# A nanobody against a Rhizobiaceae DUF982 protein

How can a binder cover exposed hydrophobic side chains when acidic ones sit right beside them? That was the problem posed by this site on a DUF982 domain-containing protein from Rhizobiaceae. All structures and outcomes here came from computer prediction, not laboratory measurement.

Target sequence: MNNPWSKPVVVLIGEPPVETTVETTQAAAWAMIEDWPVEDGPLIDRALIVCAEVDGGKRKPEDARAAFVAAAEEAGVLVSA

Starting nanobody sequence: QVQLVESGGGLVQAGDSLTLSCAASGRLDNIKLMGWFRQHPGKEREFVASINWKGGSTYYADSVKGRFTISRDDVKNMVYLQMNSLKPEDTAVYYCAALEIRITGGELNIYVYWGQGTQVTVSS

Predicted complex (target, then binder):
Amino acid sequence: MNNPWSKPVVVLIGEPPVETTVETTQAAAWAMIEDWPVEDGPLIDRALIVCAEVDGGKRKPEDARAAFVAAAEEAGVLVSA
Amino acid sequence: QVQLVESGGGLVQAGDSLTLSCAASGRLDNIKLMGWFRQHPGKEREFVASINWKGGSTYYADSVKGRFTISRDDVKNMVYLQMNSLKPEDTAVYYCAALEIRITGGELNIYVYWGQGTQVTVSS
């Protein structure tokens, strides 16, 4: 879960919104739980499940990165991927 | 810490309907969402539907949207998947899943729990 992704993702999140660099599955899960502008949605829900699967050793960390990028696009907070 | 038991699978014909049930037990206070996944022979599990436990929002894979409906009974801790207009392509083992999120002492823990699966077979 804590292995850095090969390419970071930058999102604009929190109150007030701040550019936040996300490099790991755990950081992505934390961002979606604590700082996301919405509590739920199709792509954030899926991304959290993928993060849990990565933490459990069932999926590659890069799968969580891809799901996180999709969730960030859904929420309108993606800065760079 | 969370146990999930699926039921309701079986053999049906194309065009039939079927309802799957998932009974959840154990420590459920930190469950964020529950959902259904399915696994076709020789393939990875794929997402089918989810329901957010707090707000009740539902989400579906494109392949089942309009045909399948996920719902819940909060009193009985049950999740249902109503499957209408079944196709042979829906043949799979269906798994119930629950996502647990805990934050303790600044530490984030995120877990997914799976049931044992129930077979759905749709003959043409």
């Amino acid at each position: 879960m804590n292995n850095p992704w090969s390419k970071p993702v930058v999102v604009l999140i929190g109150e007030p919104p701040v550019e936040t660099t996300v490099e790991t599955t755990q950081a992505a899960a934390w961002a979606m739980i604590e700082d996301w502008p919405v509590e739920d949605g199709p792509l954030i829900d899926r991304a959290l499940i993928v993060c849990a699967e990565v933490d459990g050793g069932k999926r590659k960390p890069e799968d969580a990165r891809a799901a996180f990028v999709a969730a960030a696009e859904e929420a309108g907070v993606l800065v760079s991927a | 810490q969370v146990q999930l038991v699926e039921s309701g699978g079986g053999l049906v014909q194309a065009g039939d309907s079927l309802t799957l049930s998932c009974a959840a037990s154990g420590r459920l206070d930190n469950i964020k969402l529950m959902g259904w996944f399915r696994q076709h022979p020789g393939k990875e599990r794929e997402f089918v539907a989810s329901i957010n436990w707090k707000g009740g929002s539902t989400y579906y894979a494109d392949s089942v949207k309009g045909r399948f409906t996920i719902s819940r009974d909060d009193v009985k801790n049950m999740v249902y998947l109503q499957m209408n207009s079944l196709k042979p392509e829906d043949t799979a083992v269906y798994y119930c899943a629950a996502l647990e999120i805990r934050i303790t002492g600044g530490e984030l823990n995120i877990y997914v729990y799976w049931g044992q699966g129930t077979q759905v077979t749709v003959s043409s």

Numbering is sequential along each chain and follows no antibody scheme. The target's helices presented W30, I33, L48, I49 and A52, together with the acidic D45, while a neighbouring loop carried E39 and D40. The nanobody laid CDR3 along the hydrophobic residues, with CDR1 and CDR2 toward the acidic ones. Each mutant was compared with its parent, the best design up to that point.

## CDR1 and the rim around target D45

L to Y at position 33, with K to E at position 54, was predicted to be very harmful. The binder's L33 in CDR1 had rested against target D45, whereas K54 in CDR2 had no consistent partner. The mutant could not be placed confidently on the target. A hydroxyl in the interface or extra negative charge near an acidic surface might have been responsible.

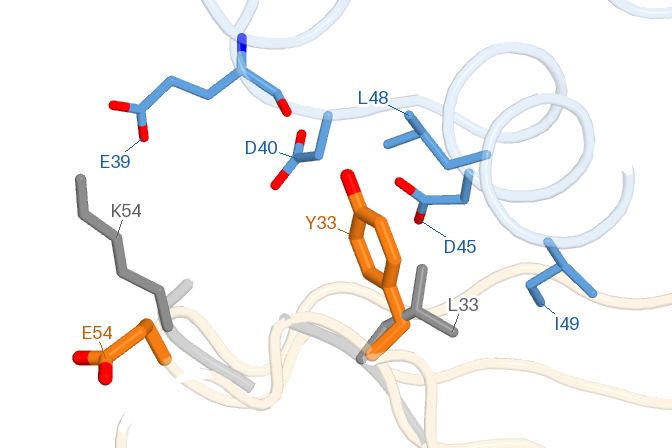
L to Y at 33 and K to E at 54, overlaid on the parent's pose near target E39, D40 and D45, with old side chains gray, new ones orange and target residues blue. Each close-up shows one of several predicted models, with close polar atoms joined by dashes; only those that persist from model to model count as bonds in the text.

Combining L to E at position 33 with L to S at position 99 was expected to hurt badly. The parent's leucines had touched target D45 and, from CDR3, target L48 and I49. No reliable pose emerged. Glutamate beside an aspartate invites repulsion, and serine offers little hydrophobic cover, so either could have contributed.

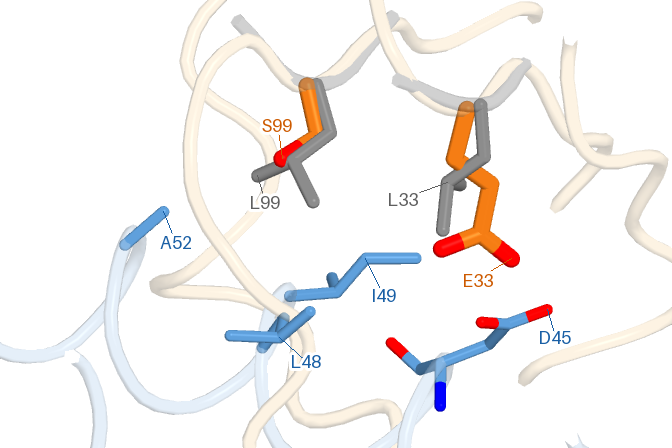
L to E at 33 and L to S at 99, overlaid on the parent's pose by target D45, L48 and I49.

N to Y at position 52 was predicted to be harmful. In CDR2, asparagine had only grazed target D40. Tyrosine lay against target E39, D40 and D45 and hydrogen-bonded to D45, while binder I110 gained target A29. The added contacts did not explain the result, though shielding carboxylates from water can be costly.

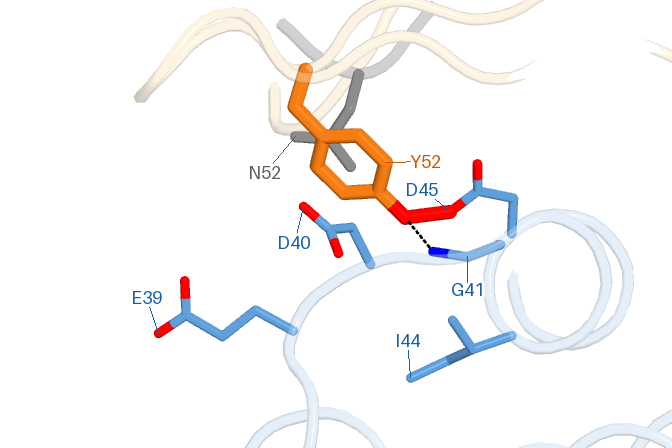
N to Y at 52, with target E39, D40 and D45.

## CDR3 and CDR1 along the target helices

The substitution I to L at position 110 was predicted to be harmless, and the parent was retained. This CDR3 residue kept its contact with target A52 and exchanged L48 for C51. The two isomers apparently covered the patch about equally well.

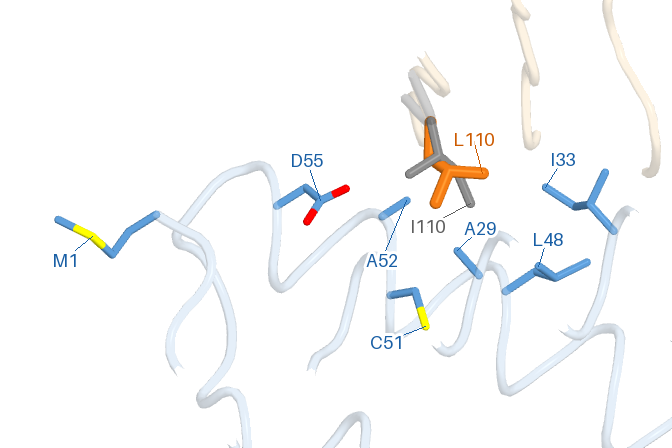
I to L at 110, with target L48, C51 and A52.

A mutant carrying L to K at position 33 and S to K at position 57 was expected to hurt severely. Binder L33 had contacted target D45, and S57 in CDR2 had just brushed target D40. Lysines might seem natural partners for those acids, yet the complex had no dependable pose. Opposite charge was evidently not enough.

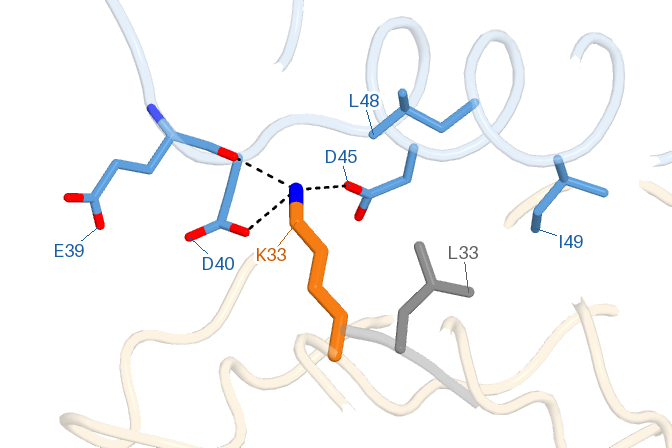
L to K at 33, with target D40, D45, L48 and I49.

K to G at position 32, paired with I to T at position 110, was predicted to be strongly harmful. Binder K32 in CDR1 had hydrogen-bonded to the backbone of target E39 and leaned on L48, while binder I110 had covered target L48 and A52. Glycine has no side chain and threonine is smaller and more polar, which may explain why the pose became uncertain.

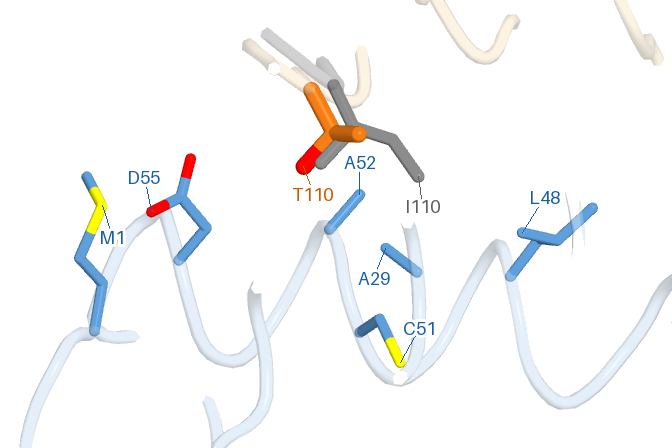
I to T at 110, with target L48 and A52.

L to F at position 33, together with Y to S at position 111, was expected to help, and this mutant became the parent. Phenylalanine kept leucine's contact with target D45 and also reached I49. Position 111 in CDR3 only skimmed target A52 before and after. Wider hydrophobic coverage by the ring was a plausible cause, but the substitutions were not separated.

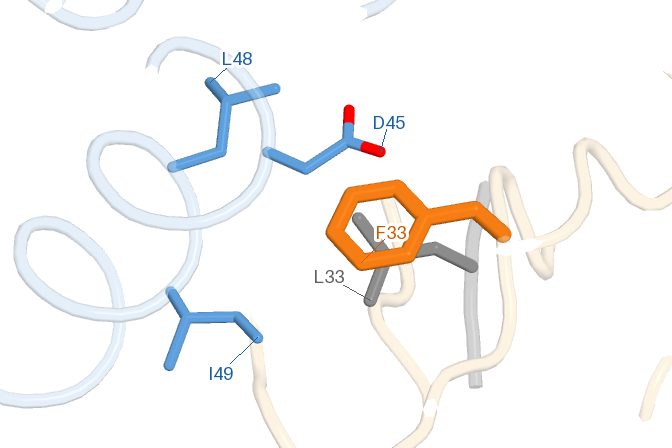
L to F at 33, with target D45, L48 and I49.

## CDR2 and the base of CDR3

S to A at position 50 plus L to I at position 99 was predicted to be harmful. Alanine gave up the CDR2 serine's hydrogen bond to target D45, and isoleucine touched target I49 and A52 instead of L48 and I49. The pose shifted, separating binder K32 from target E39 and L48 and breaking the salt bridge from binder E44 to target R59. New contacts by binder F33, F37 and Y59 apparently did not compensate.

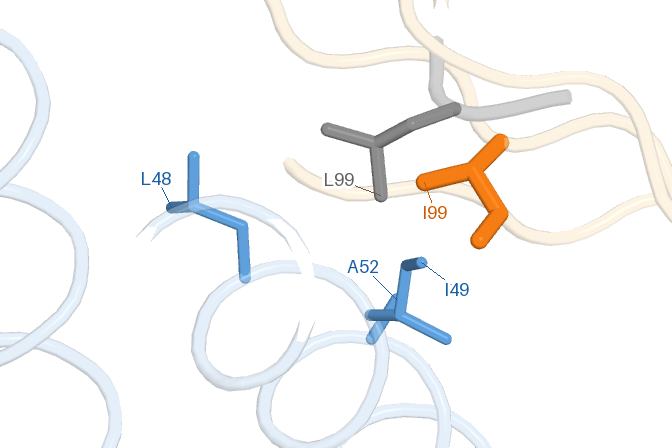
L to I at 99, with target L48, I49 and A52.

When N to S at position 52 accompanied L to I at position 99, the pair was expected to hurt. In this parent, binder N52 hydrogen-bonded to target D40, which the shorter serine hardly reached. Isoleucine still met target L48 and I49. The lost bond was a possible cause, as was isoleucine's different branching.

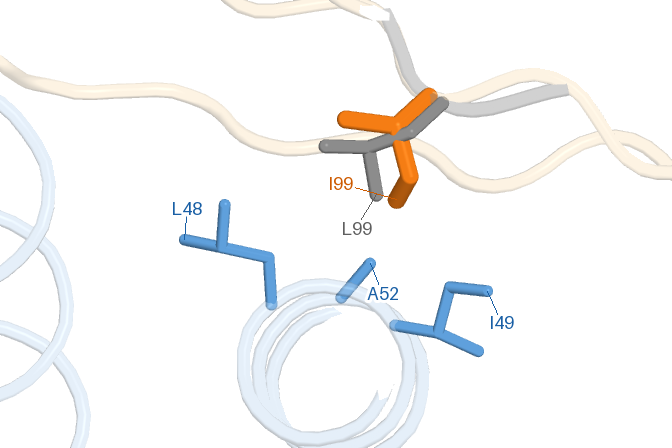
L to I at 99, beside target L48 and I49.

Y to F at position 59, with G to V at position 106, was predicted to be neutral and was not carried forward. The CDR2 ring lay over target D40, G41 and P42 with or without its hydroxyl, suggesting that the ring did most of the work. Position 106 in CDR3 stayed at the fringe of target W30.

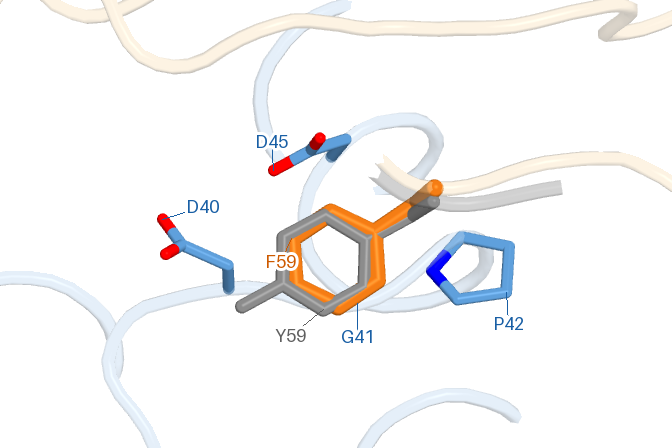
Y to F at 59, with target D40, G41 and P42.

## Between the acidic rim and target I49

On its own, F to Y at position 33 was expected to hurt greatly. Phenylalanine had sat against target D45 and I49, and one added hydroxyl left no trustworthy pose. The ring's tip may have had neither room nor a partner for a polar group. Tyrosine could therefore also account for the first mutant's result.

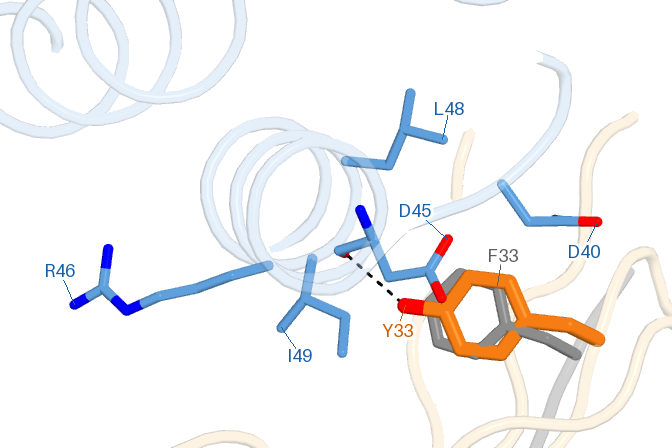
F to Y at 33, with target D45, L48 and I49.

The pairing of F to K at position 33 and G to L at position 106 was predicted to be highly harmful. The ring that had covered target D45 and I49 was gone, and the mutant could not be positioned with confidence. Since binder G106 had scarcely touched target W30, the lysine was the likelier cause.

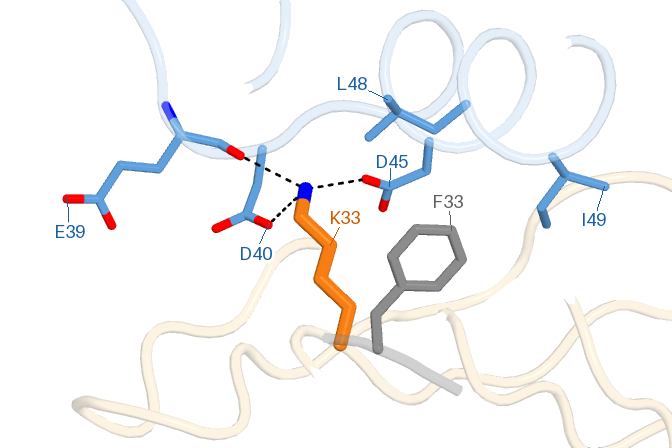
F to K at 33, with target D40, D45 and I49.

F to D at position 33 and Y to D at position 59 were together expected to hurt substantially. Binder D33 lost the ring's packing and sat near the like charges of target D40 and D45. Binder D59 hydrogen-bonded to the backbone of target G41 but no longer covered D40 or P42. Binder K32 traded its bond to target E39 for a salt bridge with D45, and binder L99 lost target I49. Repulsion and reduced packing probably both mattered.

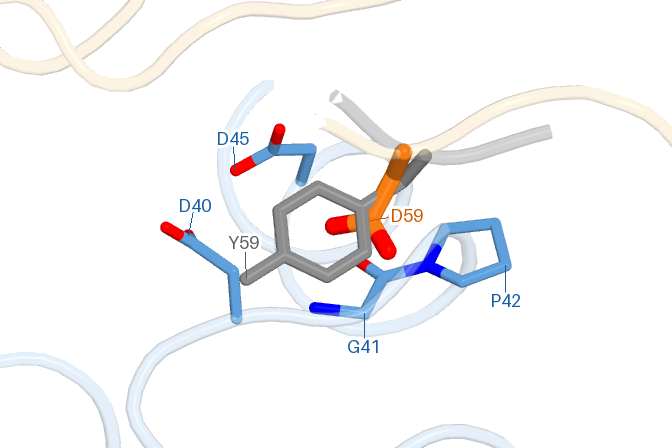
Y to D at 59, with target D40, G41 and P42.

V to A at position 112 was predicted to be helpful, and the mutant became the parent. Valine, near the end of CDR3, had touched target I49 and A52, while alanine touched only I49. The contacts alone did not explain the gain, but a smaller side chain may have let the loop settle more comfortably.

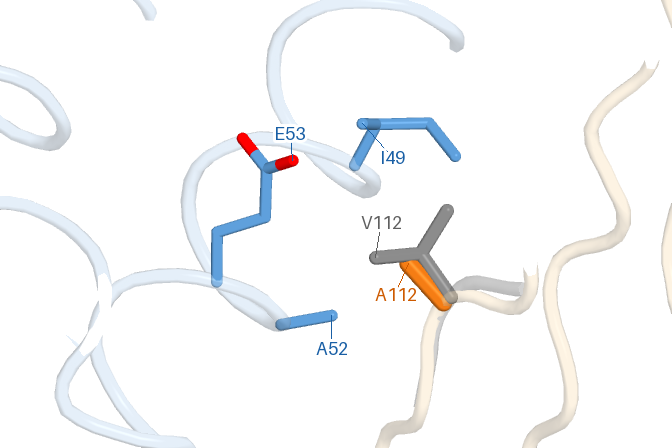
V to A at 112, with target I49, A52 and E53.

## The loops around target I33 and L48

For K to T at position 32, the predicted harm was large. The parent's lysine had hydrogen-bonded to the backbone of target E39, formed a salt bridge with D40 and rested on L48. Threonine made no lasting contact. This lone substitution suggested that the position needed both reach and a positive tip.

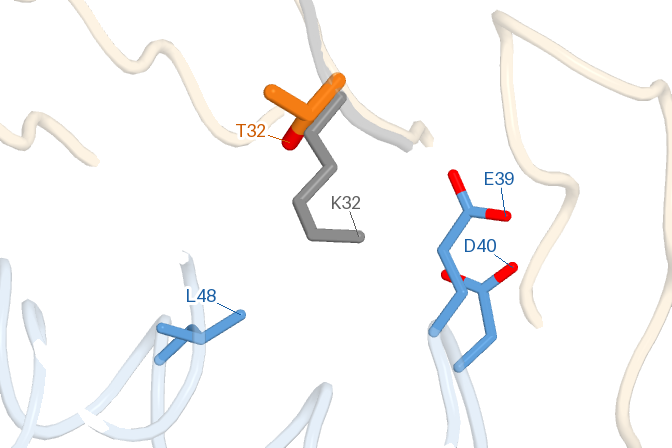
K to T at 32, with target E39, D40 and L48.

I to V at position 101, combined with I to L at position 110, was expected to help, giving a new parent. In CDR3, valine kept the contact with target I33, while leucine held target A52 and swapped L48 for A29. Binder K32 also gained target I33, perhaps through the space that valine freed. The leucine alone had been neutral in an earlier parent, which hinted at the valine or the combination.

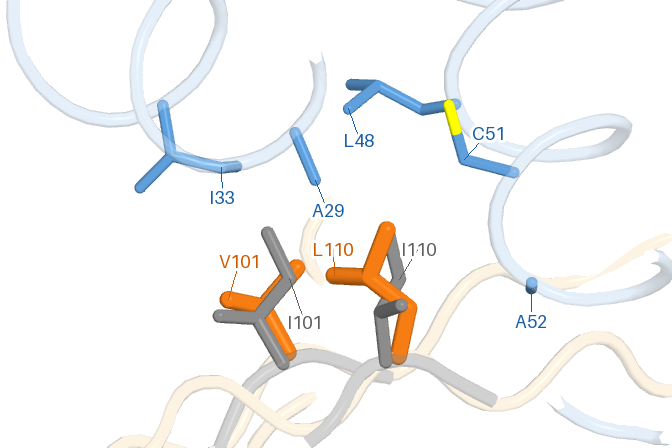
I to V at 101 and I to L at 110, with target A29, I33 and A52.

L to M at position 99 with A to T at position 112 was predicted to be very harmful. Methionine still touched target L48 and I49, and threonine still touched I49, although binder Y59 lost target P42. Such small differences did not explain so large an effect. Threonine did restore a valine-like branch at 112, which may have crowded the loop.

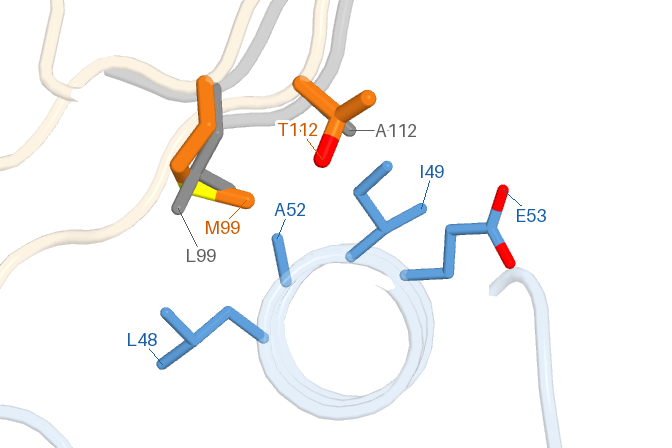
L to M at 99 and A to T at 112, with target L48 and I49.

The mutant with L to F at position 99 and E to L at position 107 was expected to hurt. The new ring added target A52 to L48 and I49, and binder F33 gained target L48, but binder K32 lost target I33, E39 and L48. Position 107 in CDR3 remained peripheral, grazing target Q26 instead of W30. The bulkier ring may have displaced the lysine.

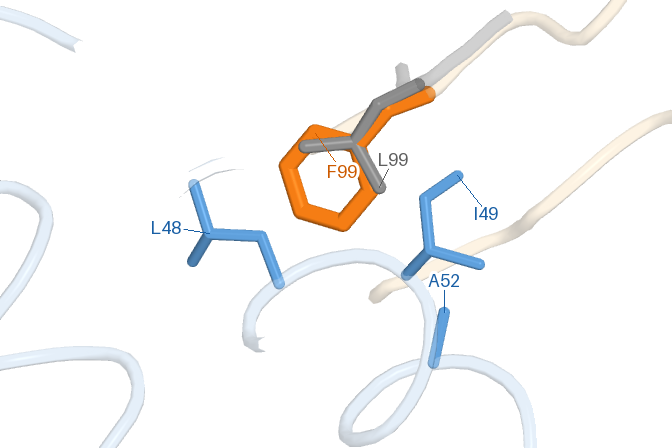
L to F at 99, with target L48, I49 and A52.

F to D at position 33, alongside A to Y at position 97, was predicted to be harmful. Aspartate still touched target D45 but lost I49 and brought negative charge close to D40 and D45. Tyrosine, at the start of CDR3, covered target I49, which alanine had barely reached, and hydrogen-bonded to D45. Binder K32 gained a salt bridge to target D45 and binder L110 gained target L48, but binder S50 and Y59 lost target D45 and P42, respectively. The tyrosine may have partly replaced the missing ring.

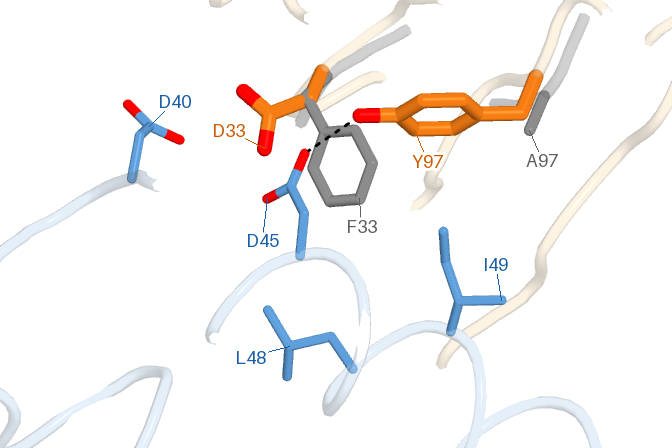
F to D at 33 and A to Y at 97, with target D40, D45 and I49.

## The whole interface

The best design carried L to F at position 33, I to V at position 101, I to L at position 110, Y to S at position 111 and V to A at position 112. It had a confidently modelled interface and was predicted to be a large improvement on the start.

Final nanobody sequence: QVQLVESGGGLVQAGDSLTLSCAASGRLDNIKFMGWFRQHPGKEREFVASINWKGGSTYYADSVKGRFTISRDDVKNMVYLQMNSLKPEDTAVYYCAALEVRITGGELNLSAYWGQGTQVTVSS

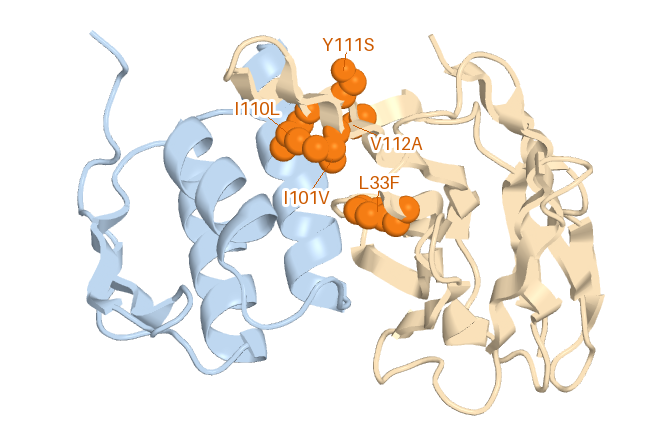
The final complex, with the target pale blue, the binder pale orange and side chains that differ from the start as orange spheres.

At the acidic rim, the predictions favored a long, positive side chain at binder position 32, where lysine spanned target I33, L48, E39 and D40. Position 33 suited a nonpolar residue, with phenylalanine covering target D45 and I49. The binder's neutral polar S50 and N52 supplied hydrogen bonds to target D45 and D40, and an aromatic ring at 59 covered the target loop.

Along the helices, the predictions favored moderately sized aliphatic residues in the binder: leucine at 99 over target L48 and I49, valine at 101 against I33, leucine or isoleucine at 110 by A52, and a small alanine at 112 against I49. The binder's I103 and L108, covering target W30, and its framework contacts, including E44 with target R46 and R59, were never varied.

The predictions disfavored a hydroxyl or either charge at binder position 33, a short side chain at 32 and a bulky one at 52. Every mutant that replaced binder L99 also fared worse, although each carried a second substitution. Overall, the modelled site favored a close fit over extra bulk or additional contacts.